Interviewer: An arginine on a helix of our target, an LprI family lysozyme inhibitor from Microbulbifer, meets both chains of an antibody Fv.

The target is: MKVLWWLVLLLTYSLVGIDYDWNKWQEQCNPEERTQLELNKCAHQQFLLSDSELNDTYKLILRSLRPEQQQQLRAEQGLWLKARDSKCRAQADDEAAGGSIWPMLYELCRASVTQHRTQELRDWKS

The starting antibody is: VH: EVKLEESGGGLVQPGGSMKLSCAASGFAFSPFFMDWVRQSPEKGLEWVAEIADKEFDYAIHYAESVKGRFTVSRDDSKSSVYLQMNSLRAEDTGIYYCSGANSEYWGQGTLVTVSA VL: QVVLTQSPGIMSASPGEKVTITCSASSSGDRMYWFQQKPGTSPKLWIYSTNTLASGVPARFRGSGSGTSYSLTISRMEAEDAATYYCQQFNIDYITFGGGTKLEIK

Co-folded model of the target and the binder:
């Protein structure tokens, strides 16, 4: 029963275009051996780690830019942050049938989108 | 015209304290990180401290050589950054610059001499 | 922490001579910044993002490099180019400077 539900999550997340690293999910959160509450907390922790890495990368790129480009990047990042949370809320609403899984889907979406943005900023530097 | 003006340097004995100020004008101060950089003949340019802007919660970082002895602060309403230096040592002697906008703007520097 | 090693520490060049100053980083990075400083003045941003000249910098200056190896080159030395040159990198929680290269005119 836990295994079947976990496989459904894998399939649905891939189909909606969120490219989350499911191998990392299994390694970091061990979903076959955790309750839904524990999985929600683990997903939130994955987001916090991704958010910390984004903030470090954003700071480094921002400090490498001329003042005019800094102002542009600050505005873009501010808009991006609002859009991330909106998008992930909408996606979690679409995927959750209701109940206790919603926080996990929200946080995994946020972690994945945040990791993608971090790479976009690194490529900007290059 | 962008200006950064350091003040507060002078002669101080080892173990003493001193506070440096940097007043900024000619640019929007508040959205920029500010740094203190010092210079001596022995070490050349040496980064001392960073204070971030509000977006980064005014996060502060220090060079290891000054950690625990120096305190950086800023006042956005006065477009100013400060460096409180305590427990001064001979090796702290040098010209202290404030620097902003990713090292694009520099003040003229203020001389700090730590000598008995 | 990343360490920037400049070479040489001091050099002299005759007018018209090609000058190359190097900066070696202890770990790989993407960009290098260069500052010119003359006695009694503040450092001036000279080259940013490895190879882009700051406003007002003569076209005889050139920056290059990647990874751990960067250089500042003057194609034809002029008397006004005599100064100390510093390389610099931004890091997440600190800034690193090289030790400087004092360039003198013969």
């Amino acid at each position: 029963m836990k295994v079947l539900w976990w496989l459904v999550l894998l399939l649905t997340y891939s189909l909606v275009g969120i490219d989350y690293d499911w191998n990392k999910w299994q390694e970091q959160c061990n979903p076959e051996e955790r309750t839904q509450l524990e999985l929600n907390k683990c997903a939130h922790q994955q987001f916090l780690l991704s958010d910390s890495e984004l903030n470090d990368t954003y700071k480094l790129i921002l400090r490498s830019l001329r003042p005019e480009q800094q102002q542009q990047l600050r505005a873009e990042q501010g808009l991006w942050l609002k859009a991330r949370d909106s998008k992930c809320r909408a996606q979690a609403d679409d995927e959750a049938a209701g109940g206790s899984i919603w926080p996990m889907l929200y946080e995994l979406c946020r972690a994945s989108v945040t990791q993608h943005r971090t790479q976009e900023l690194r490529d900007w530097k290059s | 015209e962008v200006k950064l003006e350091e003040s507060g340097g002078g002669l101080v004995q080892p173990g003493g304290s001193m506070k440096l100020s940097c007043a900024a004008s000619g640019f929007a101060f508040s959205p920029f990180f500010m740094d203190w950089v010092r210079q001596s003949p022995e070490k050349g340019l040496e980064w001392v401290a960073e204070i971030a802007d509000k977006e980064f919660d005014y996060a502060i970082h220090y060079a290891e050589s000054v950690k625990g002895r120096f305190t950086v602060s800023r006042d956005d309403s006065k477009s100013s950054v400060y460096l409180q230096m305590n427990s001064l040592r001979a090796e702290d002697t040098g010209i202290y610059y404030c620097s902003g906008a990713n090292s694009e703007y520099w003040g003229q520097g203020t001389l700090v001499t730590v000598s008995a | 922490q990343v360490v920037l090693t400049q070479s040489p520490g001091i050099m002299s060049a005759s007018p018209g001579e090609k000058v190359t100053i190097t900066c070696s980083a202890s770990s790989s990075g993407d960009r290098m910044y260069w500052f010119q400083q003359k006695p009694g003045t503040s450092p001036k941003l000279w080259i940013y993002s490895t190879n882009t000249l700051a406003s007002g910098v003569p076209a005889r200056f050139r920056g290059s490099g990647s990874g751990t190896s960067y250089s500042l080159t003057i194609s034809r030395m002029e008397a006004e180019d005599a100064a100390t040159y510093y390389c610099q990198q931004f890091n997440i929680d600190y800034i690193t400077f090289g030790g400087g290269t004092k360039l003198e005119i013969k």

What surrounds that arginine?

Designer: R63 lies on a largely helical face with K59, R66 and R74, all positively charged. Antibody residues carry HC for heavy chain or LC for light chain, numbered sequentially along each; unlabelled residues are the target's. Every structure and every gain, loss or lack of change here is a computed estimate, not a measurement.

Interviewer: What happens with HC D35→S and LC I95→K?

Designer: HC D35 in CDR-H1 forms a salt bridge with R63, which LC I95 in CDR-L3 grazes. The predicted loss is large, and no reliable pose emerges. Removing an acid while adding a positive charge probably makes the surroundings inhospitable to R63.

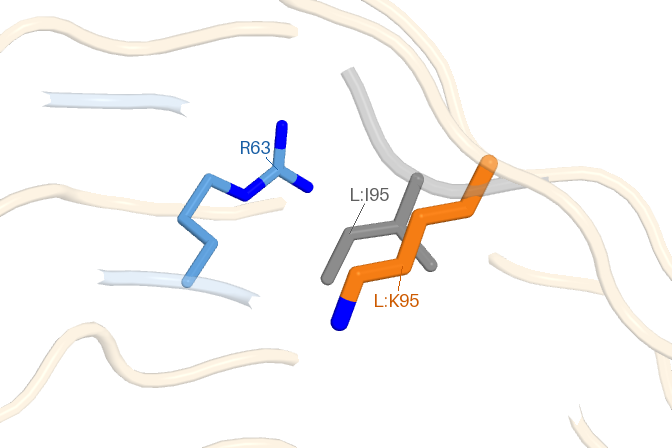
LC I95→K near R63, with the old side chain gray, the new one orange and the target blue. Throughout, dashed lines are the polar contacts of just the one model drawn; the text counts only contacts that most of the models share.

Interviewer: And HC F56→M with LC Y48→D?

Designer: HC F56 in CDR-H2 rests against Y58, K59 and L62, and framework residue LC Y48 against R66. The calculation strongly disfavors this mutant and cannot place it confidently. Losing both rings may remove too much packing surface.

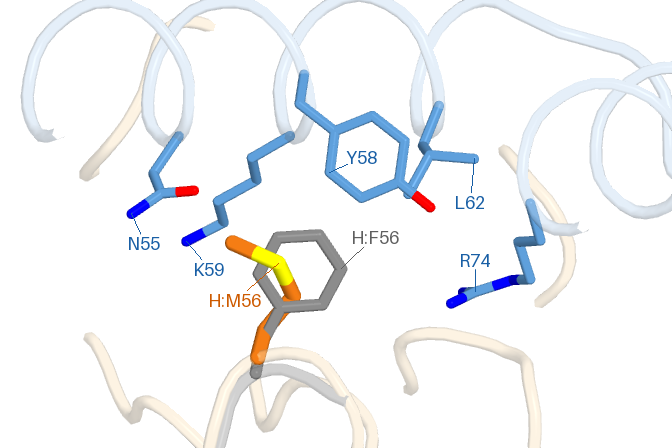
HC F56→M beside Y58, K59 and L62.

Interviewer: What about HC D35→G, LC Y48→L and LC S49→N?

Designer: The originals respectively pair with R63, lean on R66 and, from CDR-L2, brush S64. Predicted binding is reduced. LC L48 still meets R66 and LC N49 hydrogen-bonds to the S64 backbone, but HC G35 has no stable contact and HC E50 loses its bridge to K59. The lost charge pairs may outweigh the additions.

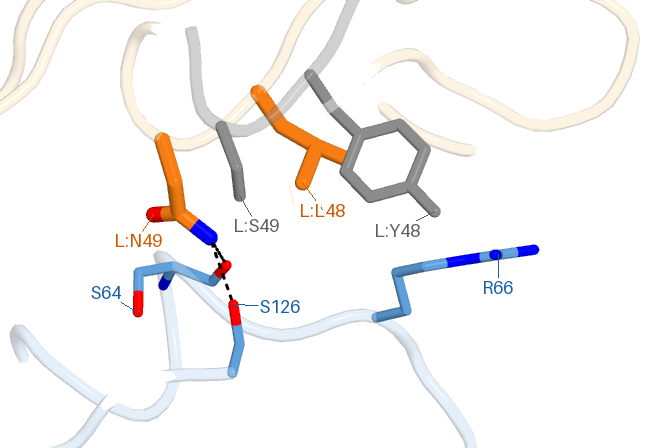
LC Y48→L and LC S49→N near S64 and R66.

Interviewer: Suppose we take HC D35→E and LC S49→E?

Designer: That again alters the R63 bridge and the faint S64 contact, and it is expected to hurt. LC E49 finds a salt bridge with K125, but HC E35 hardly reaches R63. Keeping the charge apparently does not preserve the geometry.

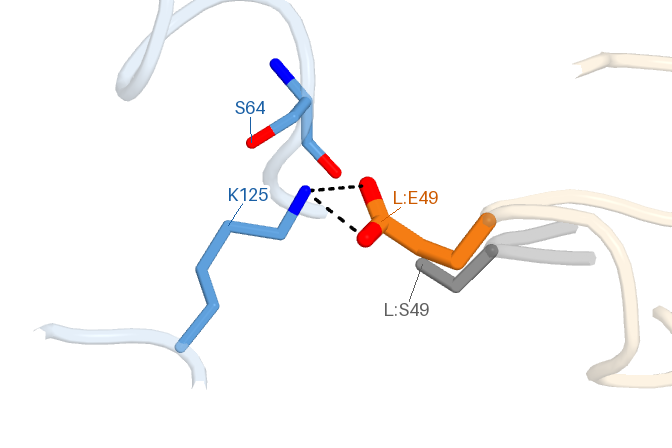
LC S49→E with S64 and K125.

Interviewer: How do HC D35→F and LC I92→Y fare?

Designer: Besides R63's partner, this replaces a CDR-L3 residue that touches D56 and L60 and makes a backbone hydrogen bond to K59. Predicted binding is essentially unchanged, so the start remains the running best. HC F35 only skims R63, while LC Y92 keeps the packing and moves its backbone bond to R63. The bridge seems dispensable in this combination.

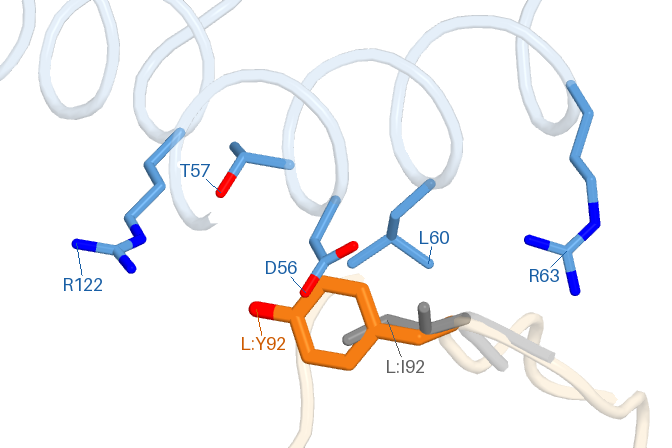
LC I92→Y among D56, L60 and R63.

Interviewer: What of HC P31→I, LC I92→L and LC D93→N?

Designer: HC P31 in CDR-H1 bonds to R74 through its backbone, LC I92 covers D56 and L60, and LC D93 pairs with K59. This is a predicted gain and becomes the running best. HC I31 keeps its bond and adds packing on Q71, LC L92 lies against D56 and K59, and LC N93 hydrogen-bonds to K59. Added packing may offset K59's lost bridges to LC D93 and HC E50, though no mutation can be credited alone.

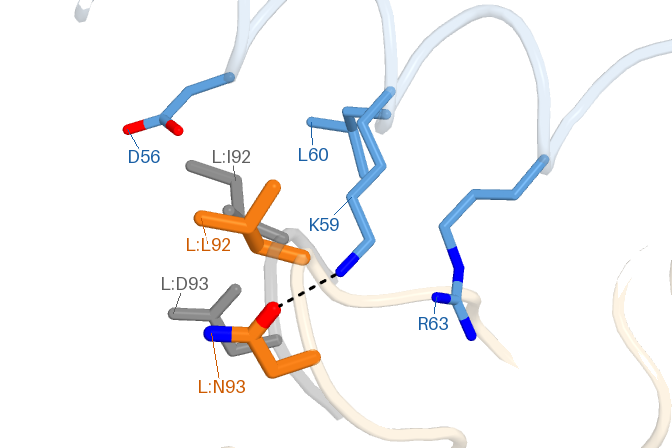
LC I92→L and LC D93→N beside D56, K59 and L60.

Interviewer: From there, what do HC E55→L and HC E104→D do?

Designer: HC E55 in CDR-H2 packs against and hydrogen-bonds to Y58, and bridges to R74. HC E104 in CDR-H3 lies on R66 and P67, pairing with the arginine. The mutant is computed to be unfavorable. HC D104 retains those contacts, but HC L55 keeps only the Y58 packing, so its polar bonds seem to go uncompensated.

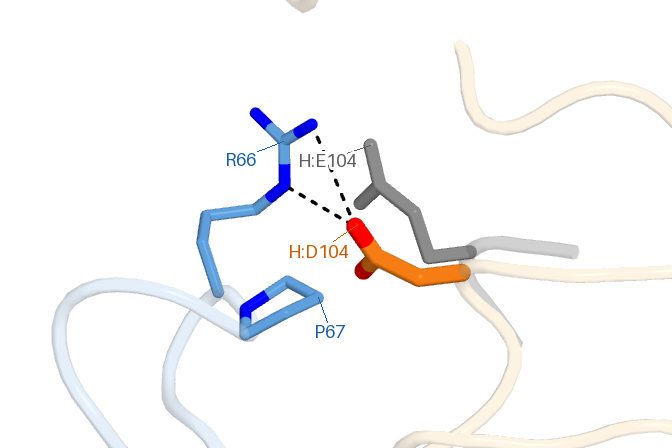
HC E104→D against R66 and P67.

Interviewer: And HC E55→T with LC Y94→L?

Designer: The glutamate engages Y58 and R74, while LC Y94 in CDR-L3 just brushes R63. The calculation disfavors the pair. HC T55 hydrogen-bonds to R74 but leaves Y58, and LC L94 makes no lasting contact. Threonine may be too small to replace what is lost.

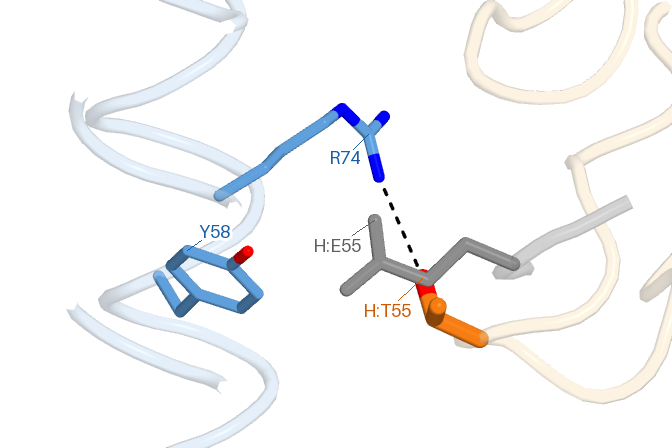
HC E55→T near Y58 and R74.

Interviewer: What if HC E55→L comes with HC F56→L?

Designer: Both originals touch Y58, the glutamate also holding R74 and the ring K59 and L62. Predicted binding is improved, making this the running best. HC L55 now nestles among Y58, R74, Q77 and L81, HC L56 meets N55 and Y58, and HC E50 regains its K59 bridge. Since HC L55 also appears in a disfavored mutant, context matters: perhaps a smaller neighbor lets it settle in.

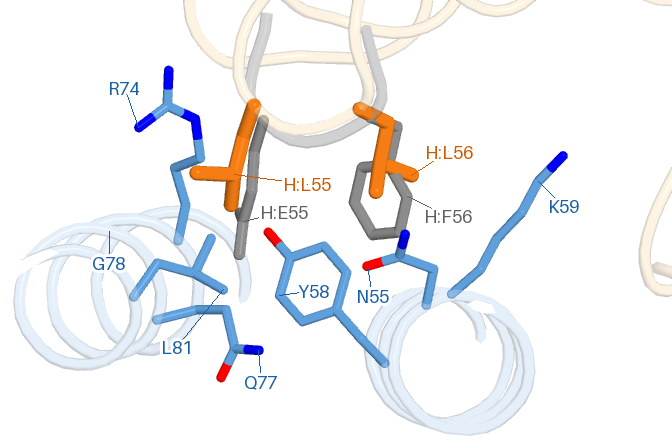
HC E55→L and HC F56→L near Y58, R74, Q77 and L81, with the old binder laid onto the new pose.

Interviewer: How about HC F33→D, LC Y33→E and LC Y48→G?

Designer: HC F33 in CDR-H1 now covers K59 and L62, LC Y33 in CDR-L1 hydrogen-bonds to the R63 backbone, and LC Y48 holds R66. A large loss is predicted. HC D33 bridges to R74, but both LC positions lose steady contact. Even on this positive face, extra acids appear a poor exchange for these aromatics.

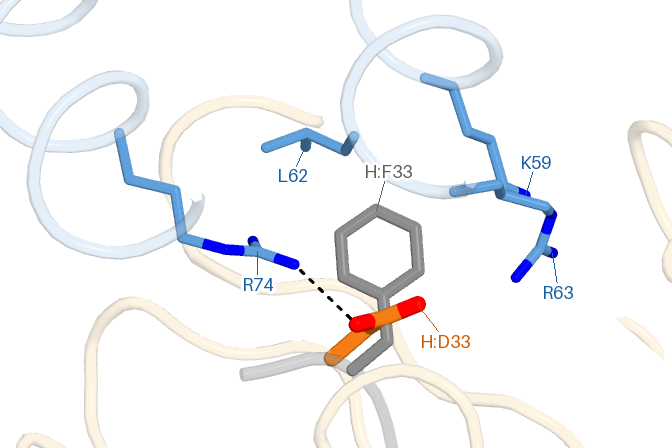
HC F33→D with K59, L62, R63 and R74.

Interviewer: And HC F33→I with HC E104→Y?

Designer: These replace the ring on K59 and L62 and the acid paired with R66. They are expected to help, and both join the running best. HC I33 touches K59, HC Y104 lies on R66 and P67 without a salt bridge, and LC N91 and LC L92 gain backbone bonds to R63. Tyrosine's flat face plausibly suits arginine and proline, though its contribution is not isolated.

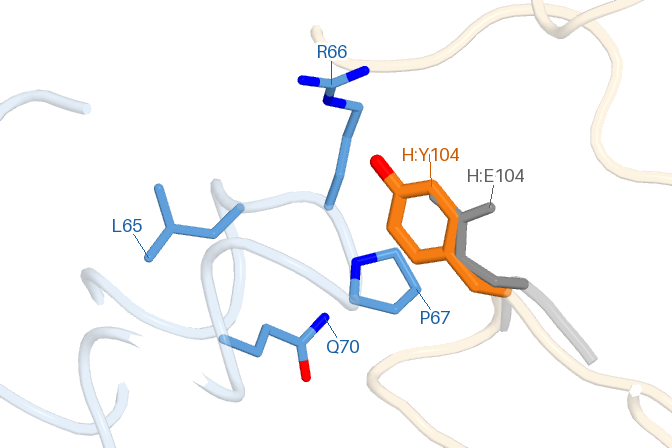
HC E104→Y beside R66 and P67.

Interviewer: What follows from HC I31→E and HC E50→W?

Designer: HC I31 rests on Q71 and R74, and HC E50 in CDR-H2 bridges to K59 and R63. Predicted binding is reduced. HC E31 hydrogen-bonds to Q71 and still touches R74, while HC W50 merely leans on K59. Losing the salt bridges is the likely cost.

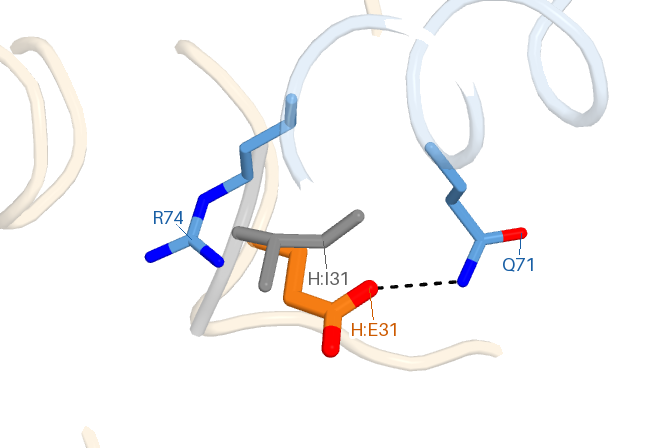
HC I31→E near Q71 and R74.

Interviewer: What about HC L55→P and HC Y105→D?

Designer: The leucine sits among Y58, R74, Q77 and L81, and the CDR-H3 tyrosine rests on P67. This is computed to be highly unfavorable, with no dependable pose. Proline may distort the loop, and aspartate offers little nonpolar surface.

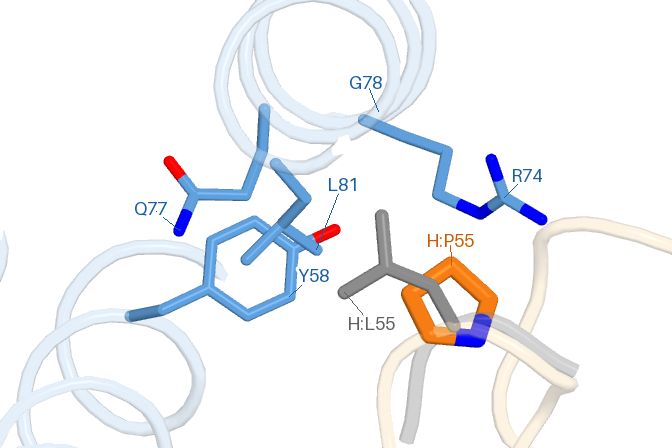
HC L55→P near Y58, R74, Q77 and L81, with the mutant laid onto the earlier pose.

Interviewer: And HC D53→Y with HC L56→N?

Designer: HC D53 in CDR-H2 packs against R74 and pairs with its charge, while HC L56 touches N55, Y58 and K59. The mutations are expected to hurt badly. No trustworthy pose shows why, but sacrificing a charge pair and nonpolar packing together could unseat this loop.

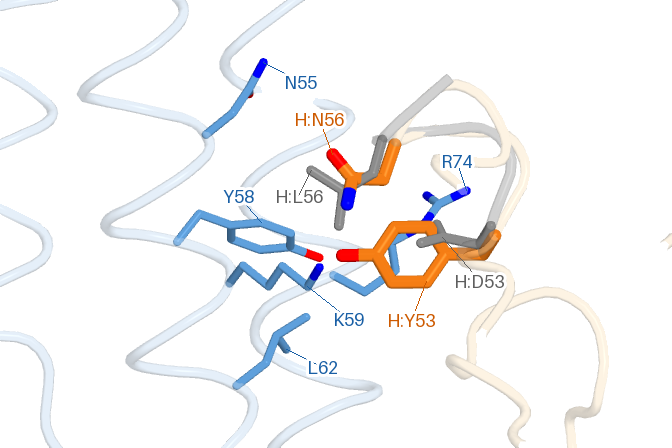
HC D53→Y and HC L56→N near Y58, K59 and R74, with the mutant laid onto the earlier pose.

Interviewer: Suppose HC D53→S comes with HC A101→L and LC F90→Y?

Designer: HC D53 holds R74, HC A101 in CDR-H3 touches P67 and bonds to Q70 through its backbone, and LC F90 in CDR-L3 supports R63. Predicted binding is sharply reduced, and the pose is uncertain. The missing acid, crowding by the larger side chains, or both could be responsible.

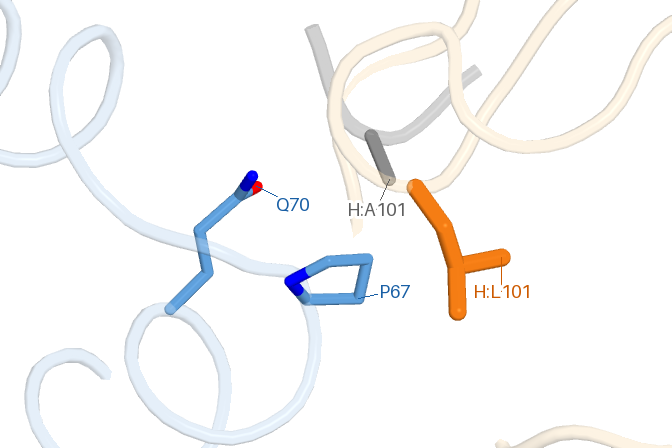
HC A101→L beside P67 and Q70, with the mutant laid onto the earlier pose.

Interviewer: How do HC I31→P and HC D53→N fare?

Designer: The isoleucine on Q71 and R74 reverts to proline, and R74's acidic partner becomes an amide. The calculation strongly disfavors this. The antibody adopts a different pose, with HC P31 grazing D56 and HC N53 lacking stable contact. Asparagine is similar in size to aspartate, suggesting that charge matters here, though the reversion may contribute.

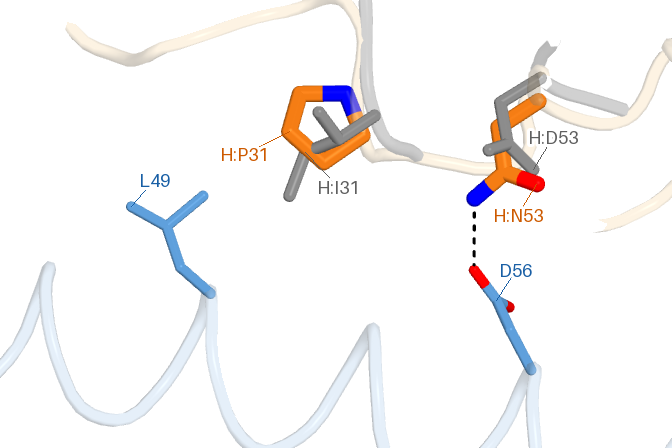
HC I31→P and HC D53→N with L49 and D56, the old binder laid onto the new pose.

Interviewer: Which design comes out best overall?

Designer: The one carrying HC P31→I, HC F33→I, HC E55→L, HC F56→L, HC E104→Y, LC I92→L and LC D93→N. Its predicted gain over the start is large, and its interface is confidently modelled.

Its sequence is: VH: EVKLEESGGGLVQPGGSMKLSCAASGFAFSIFIMDWVRQSPEKGLEWVAEIADKLLDYAIHYAESVKGRFTVSRDDSKSSVYLQMNSLRAEDTGIYYCSGANSYYWGQGTLVTVSA VL: QVVLTQSPGIMSASPGEKVTITCSASSSGDRMYWFQQKPGTSPKLWIYSTNTLASGVPARFRGSGSGTSYSLTISRMEAEDAATYYCQQFNLNYITFGGGTKLEIK

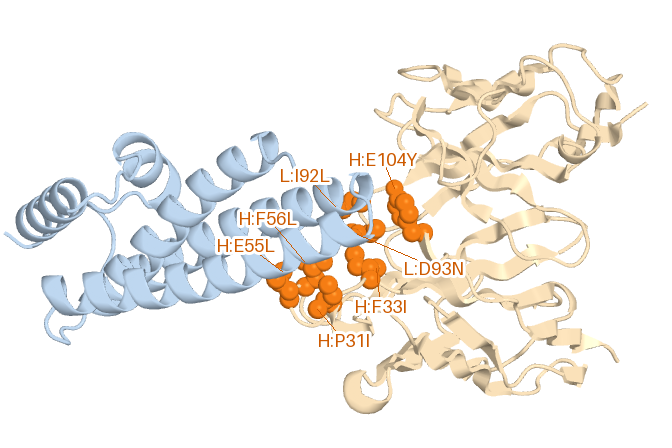
The final complex, with the target pale blue, the binder pale orange and side chains that differ from the start as orange spheres.

Interviewer: So what does this target want from a binder?

Designer: The predictions favor well-placed acids surrounded by close packing, although every mutant combines changes, so individual roles are inferred. The acids to keep are HC D53 for R74 and HC E50 for K59 and R63. R63 also receives packing from LC F90 and hydrogen bonds from HC N102 and the CDR-L3 backbone.

Around these, the calculation favors aliphatic side chains: HC I31 on Q71 and R74, HC L55 and HC L56 around Y58, and HC I33 and LC L92 on K59, where neutral LC N93 supplies a hydrogen bond. Aromatics suit R66 and P67, as with LC Y48, HC F32, HC Y104 and HC Y105.

The predictions argue against lysine near R63, proline at HC 55, and trading packing residues for small or acidic ones simply because the target face is positive.